Substitution trials on an antibody Fv against dinitrogenase iron-molybdenum cofactor

The target is the Enterobacterales protein annotated as dinitrogenase iron-molybdenum cofactor: MITAIPVNDDRVANHFTKASHLVLVDERGVELSRTENPALGADCSGKRKLVDLLVQQQVSRVVVRNIGERMLGKLLGHQIAVYQTDCGRRLFTELCDPDTRVLTELNKPEQGTPVL

The starting Fv, with its heavy and light chains each numbered sequentially: VH: DVQLQESGPGLVKPSQSLSLTCSVTGYSITSLNDWSWIRQFPGNKLEWMGYIERNGDTEFNPSLKSRFSITRDTSKNQFFLKLNSVTTEDTATYYCTRDQTKLGAMDFWGQGTSVTVSS VL: DIQLTQTTSSLSASLGDRVTISCRASQDIRNFLNWYQQKPDGTVKLLIYYSNRLQSGVPSRFTASGSGRDYSLAISNLEQEDIATYFCQQSYRNPETFGGGTKLEIK

Modelled complex:
Amino acid sequence: MITAIPVNDDRVANHFTKASHLVLVDERGVELSRTENPALGADCSGKRKLVDLLVQQQVSRVVVRNIGERMLGKLLGHQIAVYQTDCGRRLFTELCDPDTRVLTELNKPEQGTPVL
Amino acid sequence: DVQLQESGPGLVKPSQSLSLTCSVTGYSITSLNDWSWIRQFPGNKLEWMGYIERNGDTEFNPSLKSRFSITRDTSKNQFFLKLNSVTTEDTATYYCTRDQTKLGAMDFWGQGTSVTVSS
Amino acid sequence: DIQLTQTTSSLSASLGDRVTISCRASQDIRNFLNWYQQKPDGTVKLLIYYSNRLQSGVPSRFTASGSGRDYSLAISNLEQEDIATYFCQQSYRNPETFGGGTKLEIK
Repeated sequence: MITAIPVNDDRVANHFTKASHLVLVDERGVELSRTENPALGADCSGKRKLVDLLVQQQVSRVVVRNIGERMLGKLLGHQIAVYQTDCGRRLFTELCDPDTRVLTELNKPEQGTPVL
Repeated sequence: DVQLQESGPGLVKPSQSLSLTCSVTGYSITSLNDWSWIRQFPGNKLEWMGYIERNGDTEFNPSLKSRFSITRDTSKNQFFLKLNSVTTEDTATYYCTRDQTKLGAMDFWGQGTSVTVSS
Repeated sequence: DIQLTQTTSSLSASLGDRVTISCRASQDIRNFLNWYQQKPDGTVKLLIYYSNRLQSGVPSRFTASGSGRDYSLAISNLEQEDIATYFCQQSYRNPETFGGGTKLEIK
């Protein structure tokens, strides 16, 4: 099971598509890779490239603080599970701690942040 | 010495927006800390409203939903709150704080500014 | 949301006394518990962070302890300037939350 975590400065990023980097971890929380977020560019195709990256890397779930409705719908359509954390100011590496693994599954697109 | 000072209107009408400024001296808001807004209601209850990180990322209390935002002007070393569609329940003293990044303790507080929402 | 309960809302003591203020969390907060002093004029300062660490510039007569869900602040040799309201706050999970406060009066 591969989990993708959007990060800024090793903290879980506020918004999935605005994070500077994407960290992939295994089921033990060991970092497998770290890449620049393709959605962060000025290119309107960046969000599609982000989804393509997740599919290519066989990511089965993502952990987010916040995610938009459209991106949530895209991930769910690709059978990628999405979980929301209230981890506060802690580092992404602390998500593997039993006391910080309280996660809420987001399984409908309308649970994402509405488009502005 | 680090100092924080809140400023803004003391009276706001219902349905309008509240805007406050936190001016910071003696420390750069882009250095190693997070920066919060805290409010205290009549009757002493404190509420954490949210913070802005050194990289500009924000986190907000879910109770405020989409009506609350934090922004900044790094050239003036200031950060701001905006609270839309205020009601009398938003009447409070508003504080800005400097926060430890990992431990989250608010190690410097502004003096606080009183805001009344009234017709 | 993590609720913090300070069961004593008001406390009266004499100069020179030792007092203890309690704070109980609704779940384990792993020592992410901080203590603040609010003076009558509204000014707030940090006293203790991460359960028991004394903030720089705070007198050593302020001490704190606790773990899990149960935390306490102790003030020894009470002085007139200790007239204040004392708040606990958790920084473990969002939303961050405060206790209801304990007002200390000197008789």

All structures and binding effects here are computer predictions, with nothing measured in the lab.

Trial 1. With the starting Fv as the template, the first substitution is D to E at heavy position 34, in CDR-H1. The aspartate forms salt bridges with target R11 and R89. Predicted affinity for the variant drops sharply. No reliable pose emerges, so the glutamate's contacts are unknown. Since the charge is unchanged, the likely problem is reach: an extra methylene may push the carboxylate past the spot where it can serve both arginines.

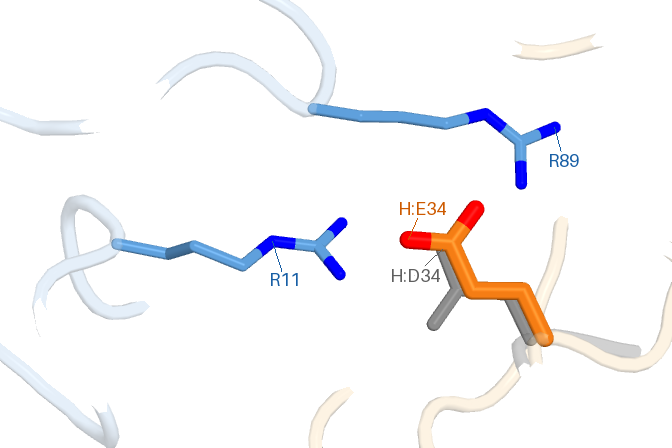
Heavy D to E at position 34, laid onto the template's pose near R11 and R89, with the old side chain in gray, the new one in orange and target residues in blue. Only one of the repeated predictions is pictured each time, with dashes for its possible hydrogen bonds; the discussion ignores those that don't recur across predictions.

Trial 2. Next comes D to W at heavy position 99, in CDR-H3, where the aspartate lies against target R89 and pairs with its charge. When binding is modelled, the variant holds the target far less strongly than the template does, and it cannot be placed with confidence. Tryptophan can stack on arginine, but here it probably crowds the site while taking away a negative partner for R89.

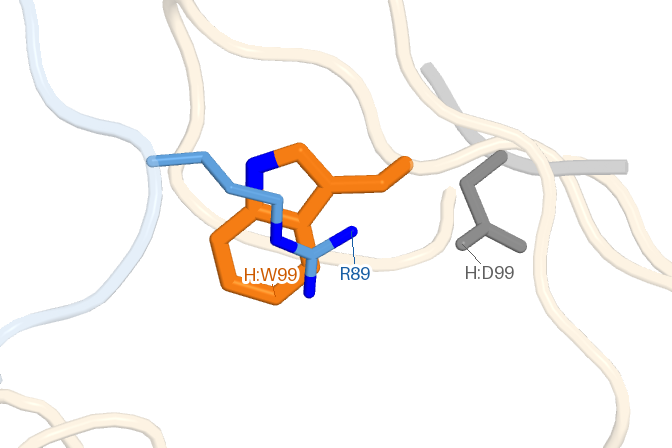
Heavy D to W at position 99, with target R89.

Trial 3. This variant combines D to H at heavy position 57 with G to Q at heavy position 104. D57, in CDR-H2, hydrogen-bonds to target N8 and to the backbone of N14, and also rests against N14. G104 only grazes target R89. The prediction marks the pair as strongly affinity-reducing. The complex is too uncertain to read contacts from. Histidine may fit the aspartate's hydrogen bonds poorly, or glutamine may need room that glycine left free, and the trial cannot separate these effects.

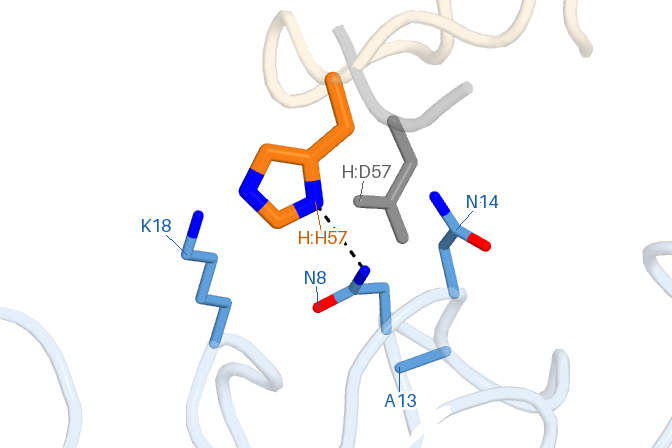
Heavy D to H at position 57, with target N8, A13, N14 and K18.

Trial 4. Here D to K at heavy position 57 comes with N to Q at light position 94. Heavy D57 is the partner of target N8 and N14, while light N94, in CDR-L3, just brushes target D86 and G88. Predicted affinity falls a long way, again without a trustworthy pose. Lysine cannot accept a hydrogen bond as aspartate does, and it brings positive charge toward an arginine-rich surface. That is a plausible cause, although the light substitution may contribute.

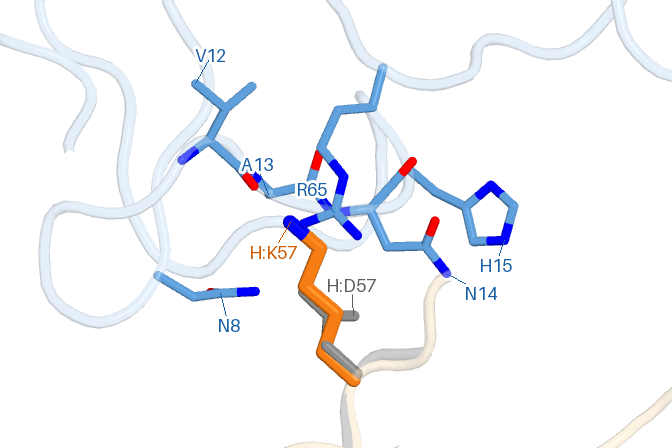
Heavy D to K at position 57, laid onto the template's pose, with target N8, V12, A13, N14, H15 and R65.

Trial 5. The substitutions are D to V at heavy position 57 and R to S at light position 30. Besides the aspartate's bonds to target N8 and N14, this involves a salt bridge from light R30 to target D97. In the model, the variant binds much less strongly than the template. Its placement is unresolved. Valine's side chain cannot hydrogen-bond, and serine cannot form a salt bridge. Replacing heavy D57 is the common thread in trials 3 to 5, which suggests that it matters, though it is never changed alone.

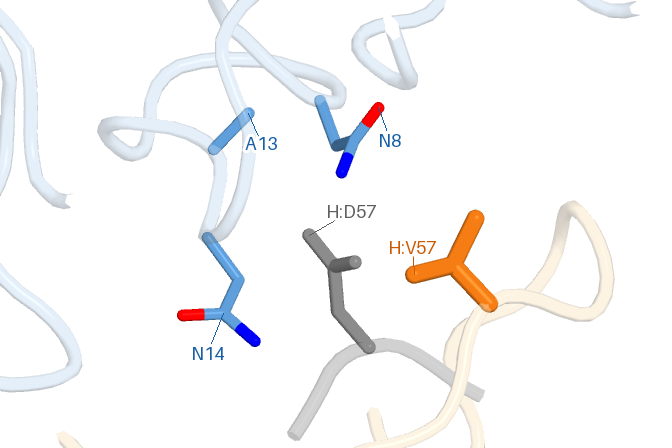
Heavy D to V at position 57, with target N8, A13 and N14.

Trial 6. The substitution is E to T at heavy position 59, in CDR-H2, where the glutamate makes a salt bridge with target R65. The computed verdict is affinity-enhancing, and the variant becomes the template. Threonine hydrogen-bonds to R65 and sits snugly against it. A compact, neutral side chain may suit this spot because it keeps a polar contact while costing less than a carboxylate to strip of water. A salt bridge is not automatically the best way to meet an arginine.

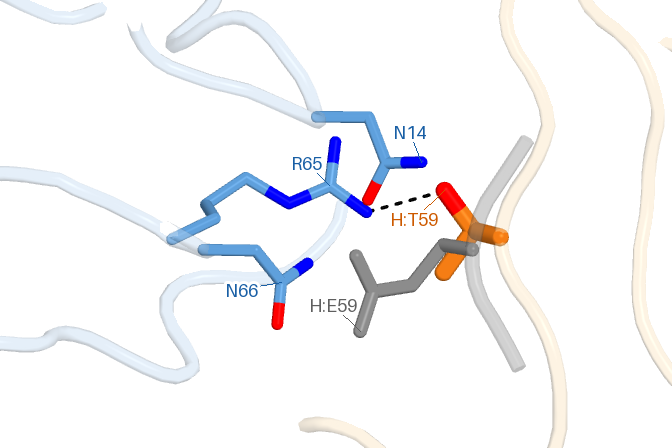
Heavy E to T at position 59, with target N14, R65 and N66.

Trial 7. This trial pairs D to F at heavy position 34 with D to G at heavy position 99. Both aspartates form salt bridges with target R89, and D34 also reaches target R11. Predicted affinity goes down steeply, and the model settles on no dependable pose. Neither replacement can balance an arginine's charge. Together with trials 1 and 2, this suggests that the site needs short, acidic side chains.

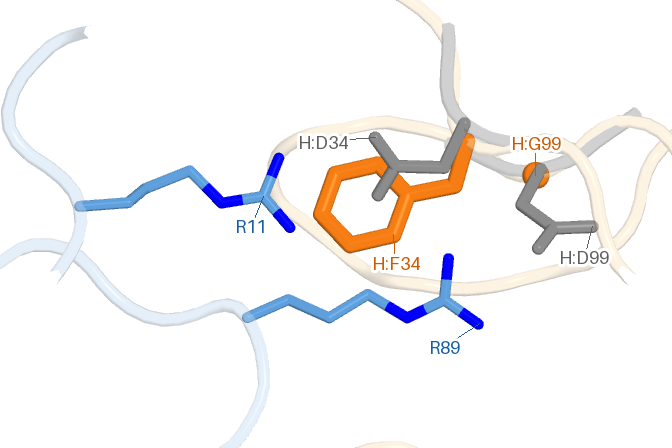
Heavy D to F at position 34 and D to G at position 99, laid onto the template's pose, with target R11 and R89.

Trial 8. Now N to S at heavy position 55 is combined with F to Y at light position 32. Heavy N55 makes only glancing contact with target N8 and D9, and light F32, in CDR-L1, lies against target R90. The variant is predicted to bind more strongly than the template, so both substitutions are carried forward. Serine stays at the fringe of N8 and D9, tyrosine keeps the ring against R90, and light R30 loses a contact with target T100. These contacts do not explain the gain, and neither substitution can be credited alone.

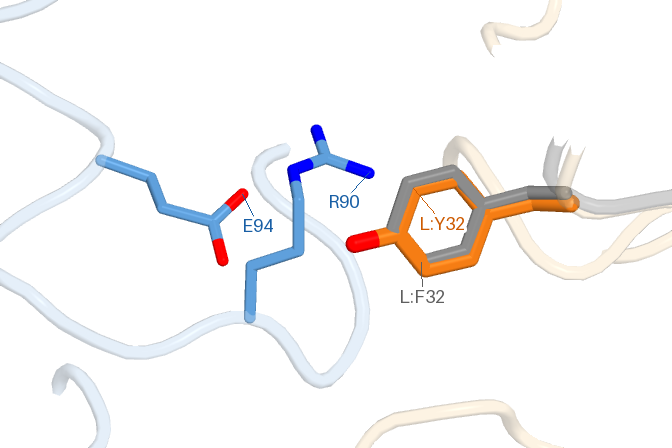
Light F to Y at position 32, with target R90 and E94.

Trial 9. The substitution is T to L at heavy position 101, a CDR-H3 residue that scarcely meets target R11 and R89. It comes out as affinity-reducing in the prediction, and the template stays. The leucine presses against R11 and hydrogen-bonds to it through its own backbone. Light R30 and Y92 also pick up contacts with target T100, but heavy E53 no longer packs against R11. One reading is that leucine draws R11 away from a better arrangement among the acidic residues. New contacts need not add up to a better interface.

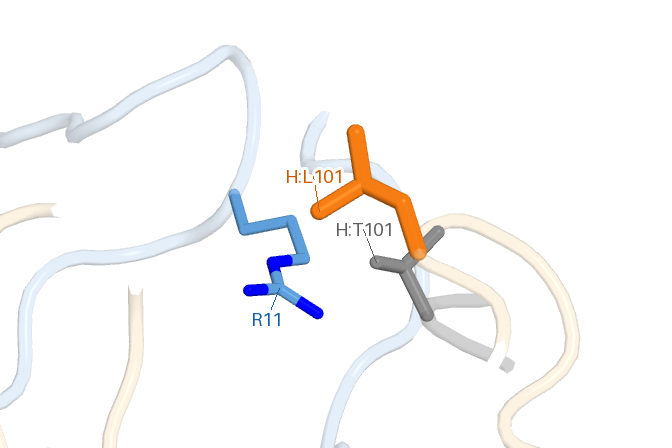
Heavy T to L at position 101, with target R11.

Trial 10. Next is Y to F at light position 92, in CDR-L3. The tyrosine rests on target R90 and hydrogen-bonds to it through the light chain's backbone. Predicted affinity stays about the same, and the template keeps its tyrosine. Phenylalanine preserves the packing and the backbone bond. Neither needs the hydroxyl, which probably explains why removing it matters so little.

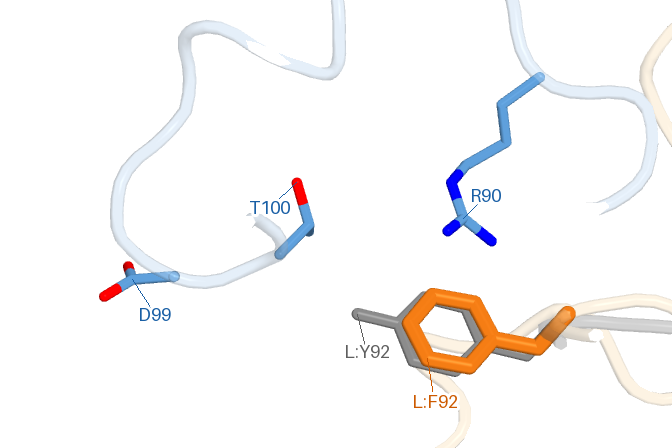
Light Y to F at position 92, with target R90, D99 and T100.

Trial 11. This variant has E to P at light position 96, where the glutamate forms a salt bridge with target R89. Modelled binding is far weaker than the template's. Proline makes no lasting contact with the target, and a new bond from the backbone of heavy Q100 to R89 does not make up the difference. The lost charge pairing is the likely cause, though proline could also distort CDR-L3.

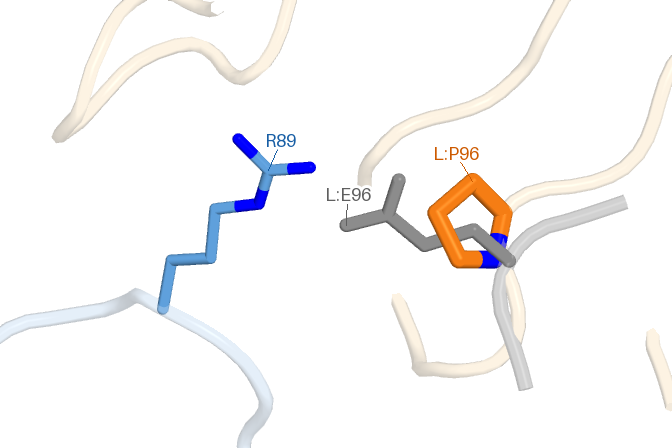
Light E to P at position 96, with target R89.

Trial 12. The substitutions are T to D at heavy position 59 and Q to E at heavy position 100. T59 lies against target R65 and hydrogen-bonds to it, while Q100 is only just in reach of target R89. The pair is predicted to be strongly affinity-reducing. The aspartate restores a salt bridge with R65 and touches target N14, and the glutamate finds no stable partner.

Elsewhere, heavy D57 gains a hydrogen bond to target H15, light Y92 gains one to R90, and light Y32 meets target E94. However, heavy E53, D99 and K102 lose their packing on target R11, R89 and L91, respectively. Extra charge beside existing acids may unsettle the interface. This would fit the preference for a neutral residue in trial 6, but either substitution could be responsible.

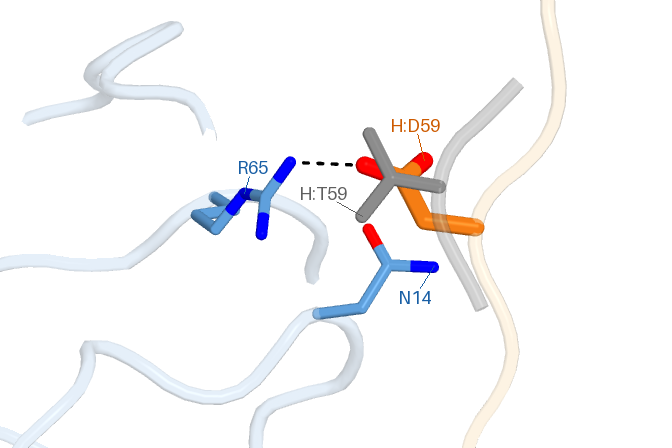
Heavy T to D at position 59, with target N14 and R65.

Trial 13. The substitution is Y to S at heavy position 51, in CDR-H2, whose tyrosine packs against target R89. Predicted affinity goes down by a wide margin. Serine still touches R89 and even hydrogen-bonds to it, and the backbone of heavy T101 gains a bond to target R11. Heavy D99, however, stops packing against R89. The broad aromatic ring probably holds the arginine in place among its acidic partners, something a small hydroxyl side chain cannot do.

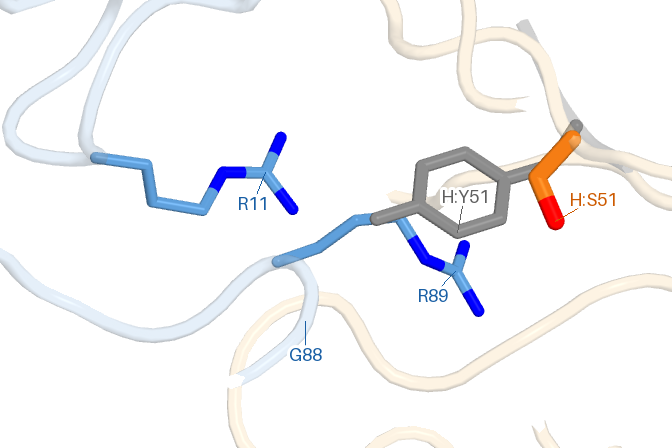
Heavy Y to S at position 51, with target R11, G88 and R89.

Trial 14. The substitution is L to D at heavy position 32, a CDR-H1 residue with no persistent target contact. The variant is computed to bind more strongly than the template and replaces it. The aspartate has no persistent contact either, so direct interactions do not account for the result. Longer-range attraction to the target's arginines is possible, as is an effect on the loop that carries heavy D34.

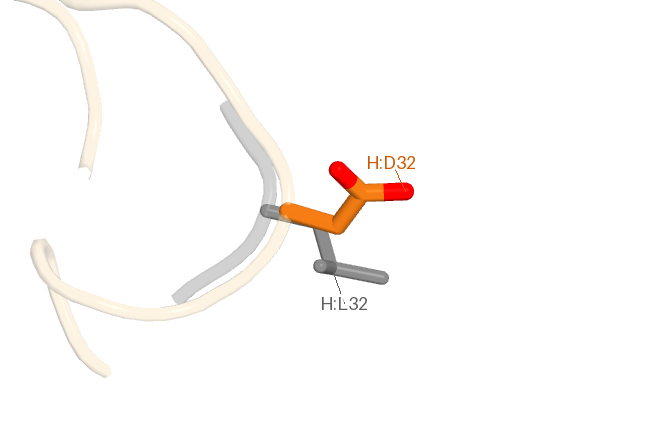
Heavy L to D at position 32, with no target residue close enough to be drawn.

The best design overall is the variant from trial 14. It carries L to D at heavy position 32, N to S at heavy position 55, E to T at heavy position 59 and F to Y at light position 32. Its interface is modelled with confidence, and its predicted binding is far stronger than that of the starting Fv.

The final sequence: VH: DVQLQESGPGLVKPSQSLSLTCSVTGYSITSDNDWSWIRQFPGNKLEWMGYIERSGDTTFNPSLKSRFSITRDTSKNQFFLKLNSVTTEDTATYYCTRDQTKLGAMDFWGQGTSVTVSS VL: DIQLTQTTSSLSASLGDRVTISCRASQDIRNYLNWYQQKPDGTVKLLIYYSNRLQSGVPSRFTASGSGRDYSLAISNLEQEDIATYFCQQSYRNPETFGGGTKLEIK

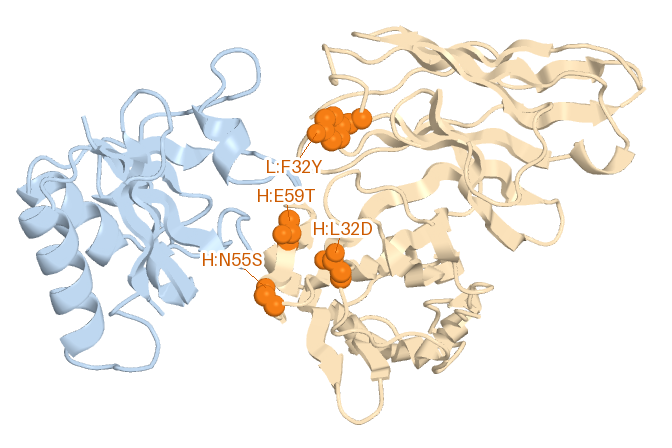
The whole final complex, with the target in pale blue, the Fv in pale orange and the side chains that differ from the start as orange spheres.

Above all, the predictions favor a binder that surrounds target R89 with well-placed acids and an aromatic wall. That means aspartates at heavy positions 34 and 99, glutamate at light position 96 and tyrosine at heavy position 51. Heavy D34 also shares target R11 with heavy E53, and heavy R54 pairs with target D9, although positions 53 and 54 were not varied.

Target N8 and N14 appear to suit the small hydrogen-bond acceptor heavy D57. At target R65, the predictions prefer neutral threonine to glutamate at heavy position 59. Target R90 is met by aromatic rings at light positions 32 and 92, and at 92 either tyrosine or phenylalanine serves.

The predictions argue against lengthening heavy D34, removing the acids around target R89, shrinking heavy Y51 to serine or putting leucine at heavy position 101 beside target R11. Added negative charge depends on its location: it is favored at heavy position 32, away from direct contact, and disfavored when introduced at heavy positions 59 and 100 together.